Redesigning a minibinder against a cupin type-2 domain-containing protein

The binder covered a surface of strands and loops on a cupin type-2 domain-containing protein from Hypocreales, where aromatic and aliphatic side chains lay among histidines and lysines. All structures and binding effects described here were computed rather than measured.

Target sequence: MGLGAKTPLRRVVTYHKGATSALLSDSELQPVSAFASDAVTLWQNSKYPAELVDKDPVGSTPVIYTPGSLIRVVDFPANSKGHNHRTASLDYGIVFEGELELVLEDGSRTIVRAGDLVVQQATMHQWNNLTDKPARVIFVLLASERTVNGVDVGEVGVPEKYLPQH

Starting binder, 84 residues with three helices: NIREILKEELEEAQEWYQEEQAEAEEELKEEKGEGGEAIEQFEENQEAQEESQEELMDQVDEPPPDATEEELRWFLFSLITAPQ

Predicted starting complex, target first:
Amino acid sequence: MGLGAKTPLRRVVTYHKGATSALLSDSELQPVSAFASDAVTLWQNSKYPAELVDKDPVGSTPVIYTPGSLIRVVDFPANSKGHNHRTASLDYGIVFEGELELVLEDGSRTIVRAGDLVVQQATMHQWNNLTDKPARVIFVLLASERTVNGVDVGEVGVPEKYLPQH
Amino acid sequence: NIREILKEELEEAQEWYQEEQAEAEEELKEEKGEGGEAIEQFEENQEAQEESQEELMDQVDEPPPDATEEELRWFLFSLITAPQ
């Protein structure tokens, strides 16, 4: 019974129905088990300025490899270690519940808790839940530059076959 | 044959995931010691994830409609390695 909580999330989406503002949807989303964690993508777009749409775009083309963004909720099981990796994105992490350890390449370990905010600038990172309770983080990812100070900061820690070409 | 492609990709991802989890478990043992409650919980989480993987394999025979091969690969990638 030590499984992480899979608390459902409510997503309310508004849109332009002709000349008026209206609800597109009001639904409950359930994070689904992904190998290292549970996650659900709430919304995504692939352009700036963002397109305003009348259909749910979630589950289509991967957006972090185009000039776009996504918002995702991730649940970290108690006593779990995340994948040490890097993505080419500027990430805003909002710790919604629980406590996590963020480990960086320089060996630093930073504890973040509910209410704390994390900004990840395409850095190698590993998120660990060393507590006996599940944790939840809301991530907003914005596609980023892929070079900083002459160094490639593209994706690492993912088998090449899973990366989009270019 | 899209179903066969999804199956092969998911199986390869499972092997990669199992290697990652074996490394994670060794690190956790070094930090918390062997045979404690933390290791038991890690192993229970691993069993739950393996059950979830088995359920996903059963669903691979029903791929999302209208998906391209690249979208299906990315779908699997998003489930397996969520960027966080």
């Amino acid at each position: 019974m030590g499984l992480g909580a899979k608390t459902p999330l409510r997503r309310v989406v508004t849109y332009h129905k002709g000349a008026t503002s209206a609800l597109l949807s009001d639904s409950e989303l359930q994070p689904v088990s992904a190998f290292a964690s549970d996650a659900v993508t709430l919304w995504q777009n692939s352009k700036y300025p963002a397109e305003l749409v009348d259909k749910d775009p979630v589950g289509s083309t991967p957006v972090i490899y185009t000039p776009g963004s996504l918002i995702r909720v991730v649940d970290f099981p108690a006593n779990s270690k995340g994948h040490n990796h890097r993505t080419a994105s500027l990430d805003y992490g909002i710790v919604f519940e629980g406590e996590l350890e963020l480990v960086l390449e320089d060996g630093s370990r930073t504890i973040v808790r509910a209410g704390d905010l994390v900004v990840q600038q395409a850095t190698m990172h590993q998120w660990n839940n060393l507590t006996d309770k599940p944790a939840r983080v809301i991530f907003v990812l914005l596609a980023s530059e892929r070079t900083v100070n002459g160094v490639d900061v593209g994706e690492v820690g993912v088998p090449e076959k899973y990366l989009p070409q270019h | 044959n899209i179903r066969e492609i999804l199956k092969e990709e998911l199986e390869e991802a499972q092997e990669w995931y199992q290697e990652e989890q074996a490394e994670a478990e060794e690190e956790l043992k070094e930090e918390k010691g062997e045979g404690g409650e933390a290791i038991e919980q890690f192993e229970e989480n691993q069993e739950a994830q393996e059950e979830s993987q088995e359920e996903l394999m059963d669903q691979v025979d029903e791929p999302p409609p209208d998906a391209t091969e690249e979208e299906l690969r990315w779908f699997l990638f998003s489930l397996i390695t969520a960027p966080q």

Below, replaced residues always belong to the binder, and the partners they touch to the target.

Trial 1 made N45→Q and L56→Q in helix 2 and E71→D in helix 3. Only N45 had a steady contact, a hydrogen bond to the backbone of target A78. With these replacements, affinity was predicted to increase, and all were kept. Q45 retained the bond and added packing against target P77, while Q56 and D71 grazed S33 and P62, respectively. The added contacts may have helped, but no replacement could be credited alone.

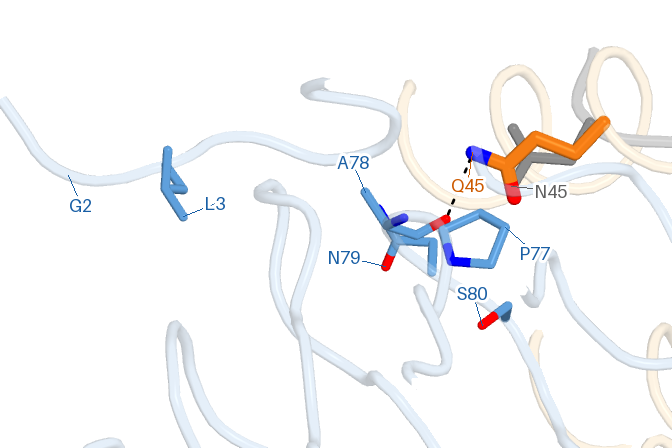
N45→Q near target P77 and A78, with the old side chain gray, the new one orange and target residues blue. Only one of the repeated predictions is pictured each time, with dashes for its possible hydrogen bonds; the text goes by what most predictions agree on, which may be fewer bonds.

Trial 2 made L10→A and A13→L in helix 1. L10 had brushed target F35, while A13 lay against F35 and Y162, with a backbone hydrogen bond to the latter. The model estimated that the pair diminished binding, and it was dropped. A10 had no steady partner, and L13 kept only the Y162 packing. Leucine may have been too bulky for this spot.

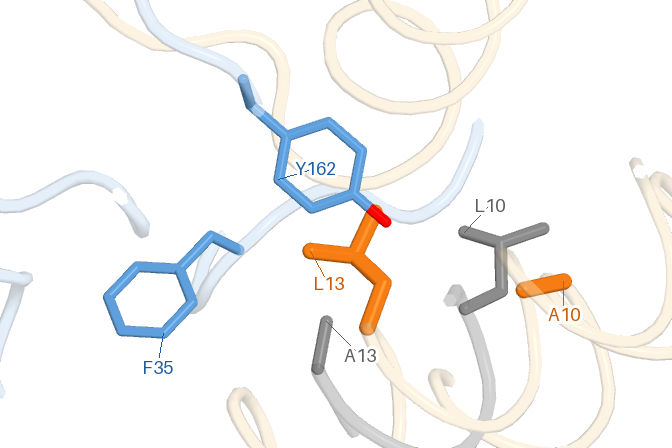
A13→L and L10→A beside target F35 and Y162.

Trial 3 made R73→K and S78→A in helix 3. R73 had rested on target Y162 and L163, and S78 had hydrogen-bonded to the V63 backbone. Predicted binding deteriorated sharply versus the best design so far, so neither was kept. K73 only skimmed K161 and Y162, and A78, lacking a hydroxyl, lost the bond. Either loss could have mattered.

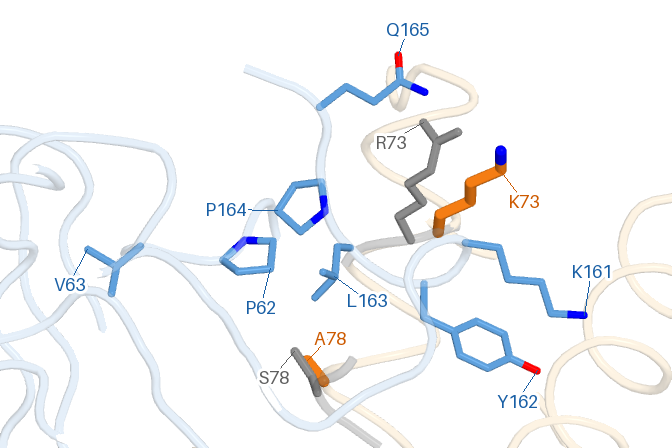
R73→K and S78→A with target V63, Y162 and L163.

Trial 4 made E9→F in helix 1 and A82→Q in the tail. E9 had formed a salt bridge with target K161 and contacted Y162; A82 had lightly touched A34, S37 and R72. Given these replacements, the model expected greatly diminished binding, and both were discarded. The variant could not be placed reliably, so a lost charge pair or a crowded tail remained guesses.

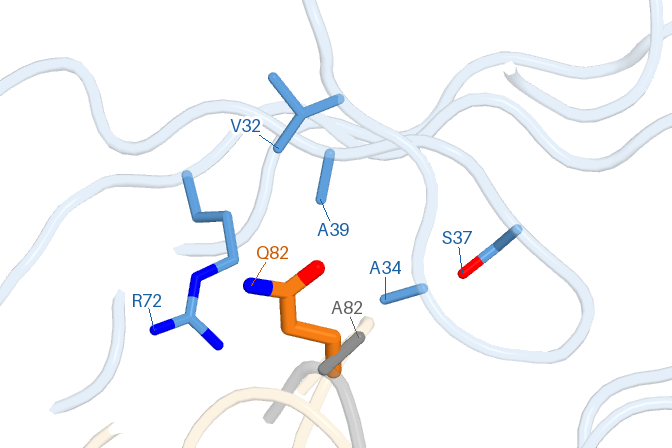
A82→Q near target A34, S37 and R72.

Trial 5 made A24→G and E31→K in helix 1 and F42→Y in helix 2. All three old residues had met target K81, through packing, a salt bridge and a glancing contact, respectively. The modelled complex was likely far looser than with the best design so far, and none was kept. No dependable pose emerged. Repulsion between lysines and a helix destabilized by glycine were both plausible causes.

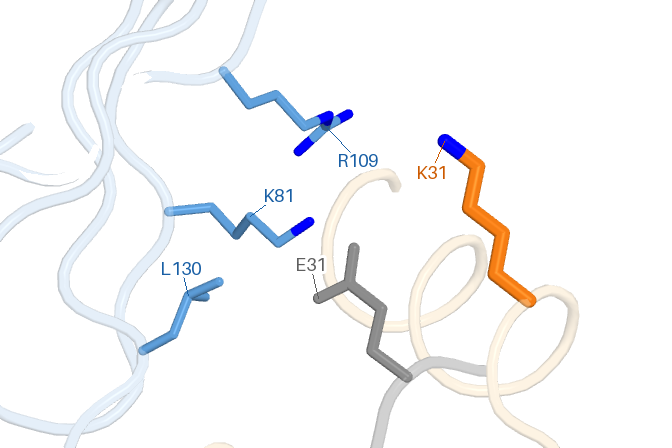
E31→K near target K81 and R109, with the variant laid onto the earlier design's pose.

Trial 6 made E70→K in helix 3 and P83→G in the tail. E70 had touched target P164 and Q165, hydrogen-bonding to the latter's backbone, and P83 had leaned on T87. The variant's predicted affinity increased, and both replacements were carried forward. K70 still lay against Q165, and G83 brushed R72, F139 and L141. Binder W74 gained contacts with Q165 and H166, and binder S78 bonded to R72. A more flexible tail may have let helix 3 settle.

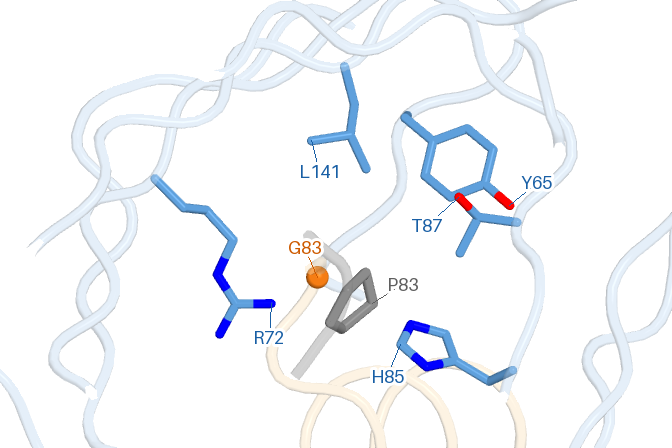
P83→G among target R72, T87 and L141.

Trial 7 made F77→E and T81→I in helix 3. F77 had nestled among target T87, E155, V158 and P164, and T81 against H85. With this pair, affinity was predicted to fall steeply, and it was dropped. The binder shifted, leaving E77 with only faint contacts and I81 against I64 and V158. A carboxylate probably suited the ring's largely nonpolar site poorly, though isoleucine may have contributed.

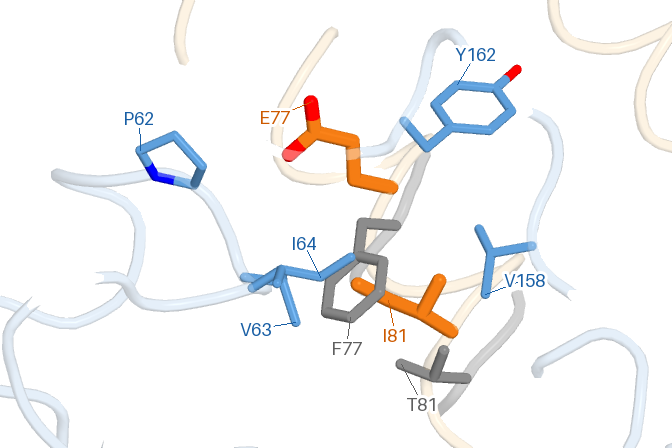
F77→E and T81→I near target I64, V158 and Y162, with the old binder laid onto the new pose.

Trial 8 made E11→A in helix 1 and E62→A in helix 2, where neither glutamate had steadily touched the target. The model estimated that the pair boosted binding, and it was kept. Neither alanine made a steady contact, and although binder W74 gained packing against target E155, other contacts were lost. The contacts did not explain the result.

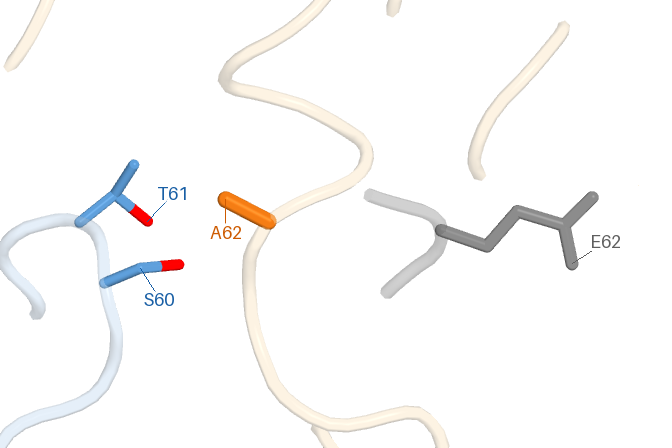
E62→A near target S60 and T61, with the old binder laid onto the new pose.

Trial 9 made P63→L in the loop after helix 2 and T81→V in helix 3. P63 had grazed target T61, and T81 had rested on H85. Computed binding improved over the best design so far, and both were kept. L63 settled against target S60, while V81 stayed on H85. The firmer loop contact may have helped, as may valine, which has threonine's shape without its hydroxyl.

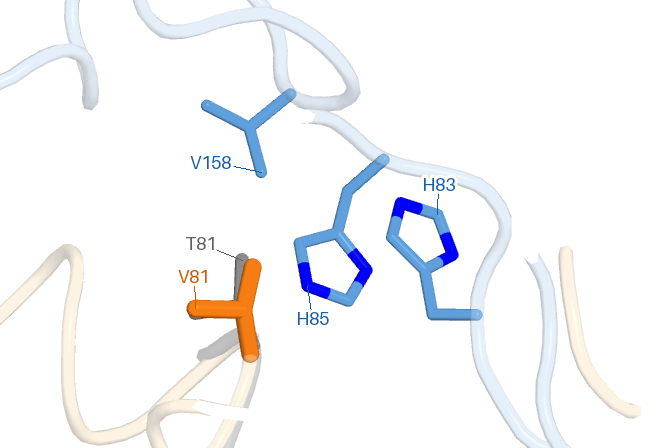
T81→V beside target H83, H85 and V158.

Trial 10 made L28→I in helix 1 and Q45→N in helix 2, which had lain against target K81 and P77, respectively. Given these replacements, the model expected essentially unaltered binding, and neither was adopted. Both contacts survived, and N45 hydrogen-bonded to the A78 backbone. These positions seemed to tolerate similar side chains.

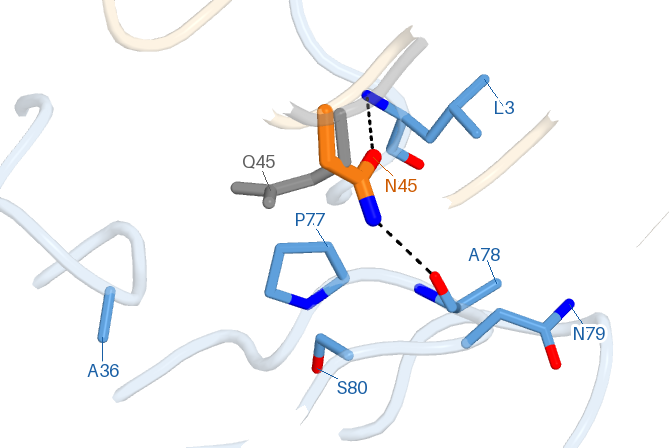
Q45→N beside target P77 and A78.

Trial 11 made L63→K in the loop and E69→M in helix 3. L63 had packed against target S60, and E69 had skimmed Q165. The complex was predicted to be looser, so both were discarded. Neither new residue held a steady contact, and binder Q56 and Q59 lost hydrogen bonds to the backbone of target A34 and S33. Leucine may have helped steady this end of the binder.

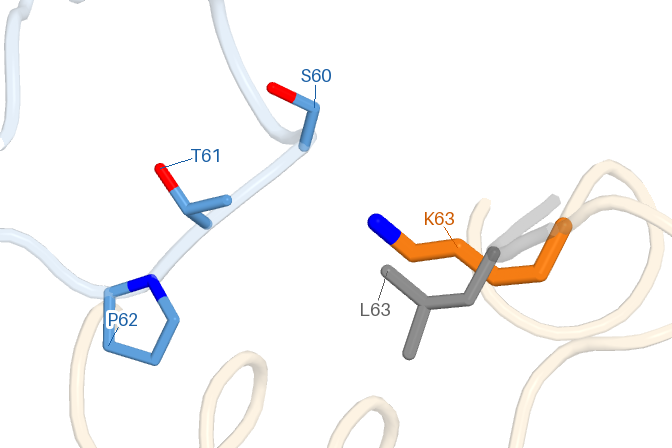
L63→K near target S60, T61 and P62.

Trial 12 made E31→D, S52→V and V81→L, one in each helix. E31 had paired with target K81, S52 had brushed S33, and V81 had touched H85. The variant's modelled affinity decreased, and it was dropped. D31 kept the salt bridge but sat near target E101, V52 met L3, and L81 reached H83, H85 and V158. Like-charge repulsion or crowding may have outweighed the extra contacts.

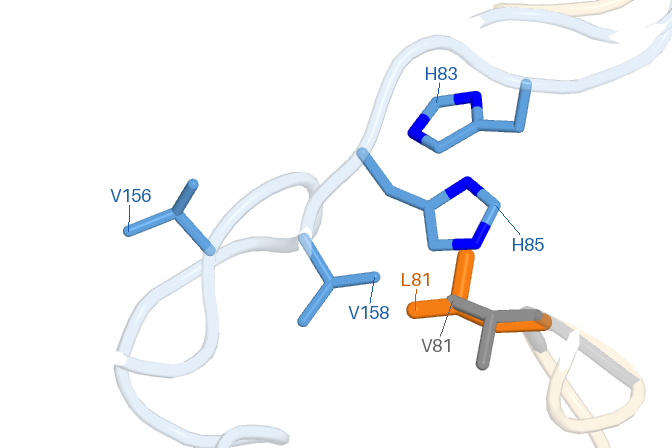
V81→L among target H83, H85 and V158.

Trial 13 made K32→P in helix 1 and P64→E in the loop after helix 2. K32 had hydrogen-bonded to target N79 and the L130 backbone, and P64 had rested on S60. With these replacements, affinity was expected to decrease greatly, and neither was kept. E64 stayed on S60 and added a backbone hydrogen bond, but P32 lost both bonds. Proline may also have distorted helix 1, since binder A24 and E27 lost contacts with target K81.

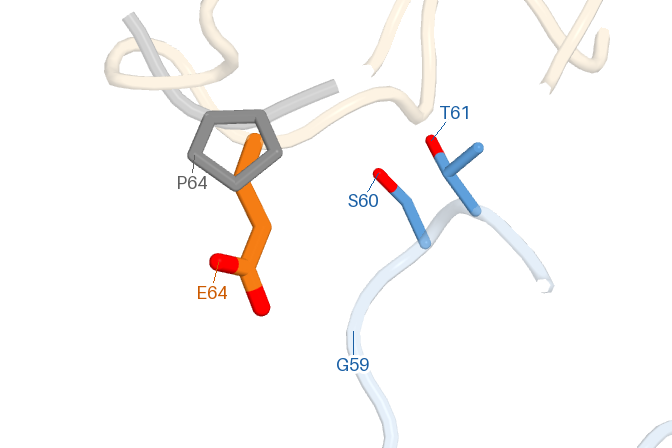
P64→E beside target G59, S60 and T61.

Trial 14 made A38→V and E55→T in helix 2. A38 had grazed target N79, and E55 had hydrogen-bonded to S33. The model estimated that the pair diminished binding, and it was dropped. V38 had no steady partner, and T55 touched S33 without the bond. That loss, or the weak helix preference of both β-branched residues, could have been responsible.

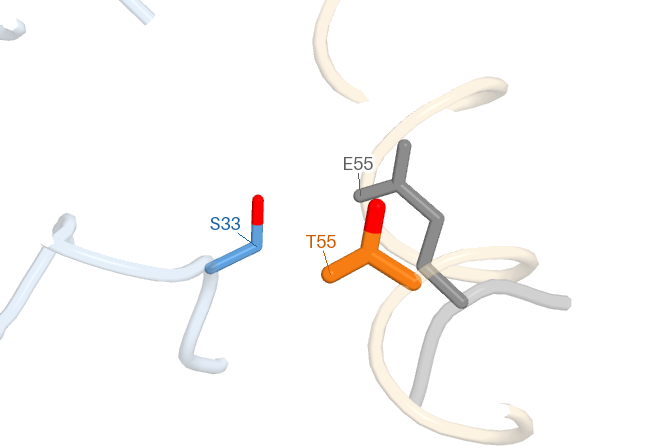
E55→T beside target S33.

Trial 15 made A13→G and K32→R in helix 1. A13 had sat against target F35 and Y162, and K32 had bonded to N79 and L130. Predicted binding deteriorated versus the best design so far, so neither was kept. R32 preserved both bonds, while G13 kept its backbone bond to Y162 but lost the packing. Since leucine had also lost F35, alanine seemed the best fit.

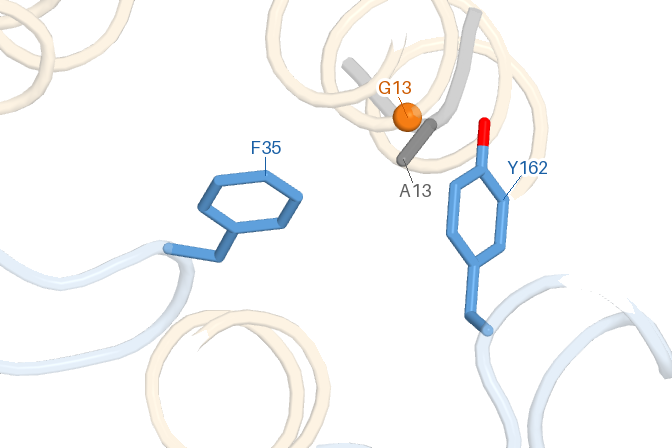
A13→G beside target F35 and Y162.

Trial 16 made F42→Y in helix 2 and V81→A in helix 3, which had packed against target K81 and H85, respectively. Given this pair, the model expected diminished binding, and it was discarded. A81 still met H85, but Y42 only brushed N79 and K81, and binder A24, E27 and K32 lost contacts. The added hydroxyl may have unsettled that patch, or alanine may have filled its site less well.

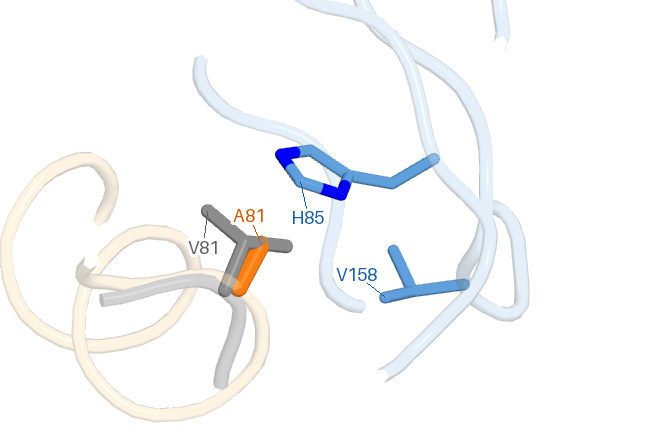
V81→A near target H85 and V158.

The best design overall came from trial 9 and was predicted to bind far better than the start, with a confidently modelled interface. It carried E11→A, N45→Q, L56→Q, E62→A, P63→L, E70→K, E71→D, T81→V and P83→G.

Final sequence: NIREILKEELAEAQEWYQEEQAEAEEELKEEKGEGGEAIEQFEEQQEAQEESQEEQMDQVDALPPDATEKDLRWFLFSLIVAGQ

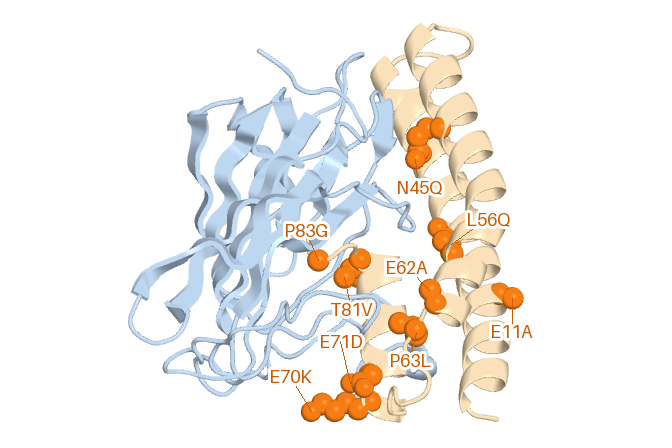
The final complex, with the target pale blue, the binder pale orange and side chains that differ from the start as orange spheres.

The predictions favored a binder that covered target F35, V158, Y162 and P164 with aromatic and aliphatic side chains, supplied by W16, Y17, W74, F77, L79 and I80. Size appeared to matter, with alanine favored at binder position 13, valine at 81 and leucine at 63, alongside glycine at 83 in the tail. Polar binder residues completed the interface: acidic E27 and E31 for target K81, K32 for N79 and L130, E55 for S33, and R73 for the K161 backbone.

Because replacements came in groups, the warnings remained inferences. The predictions disfavored variants with charge at binder position 77, lysine at 31 or 63, proline or glycine at the tested sites in helix 1, or the paired loss of R73 and S78 or of E9 and A82.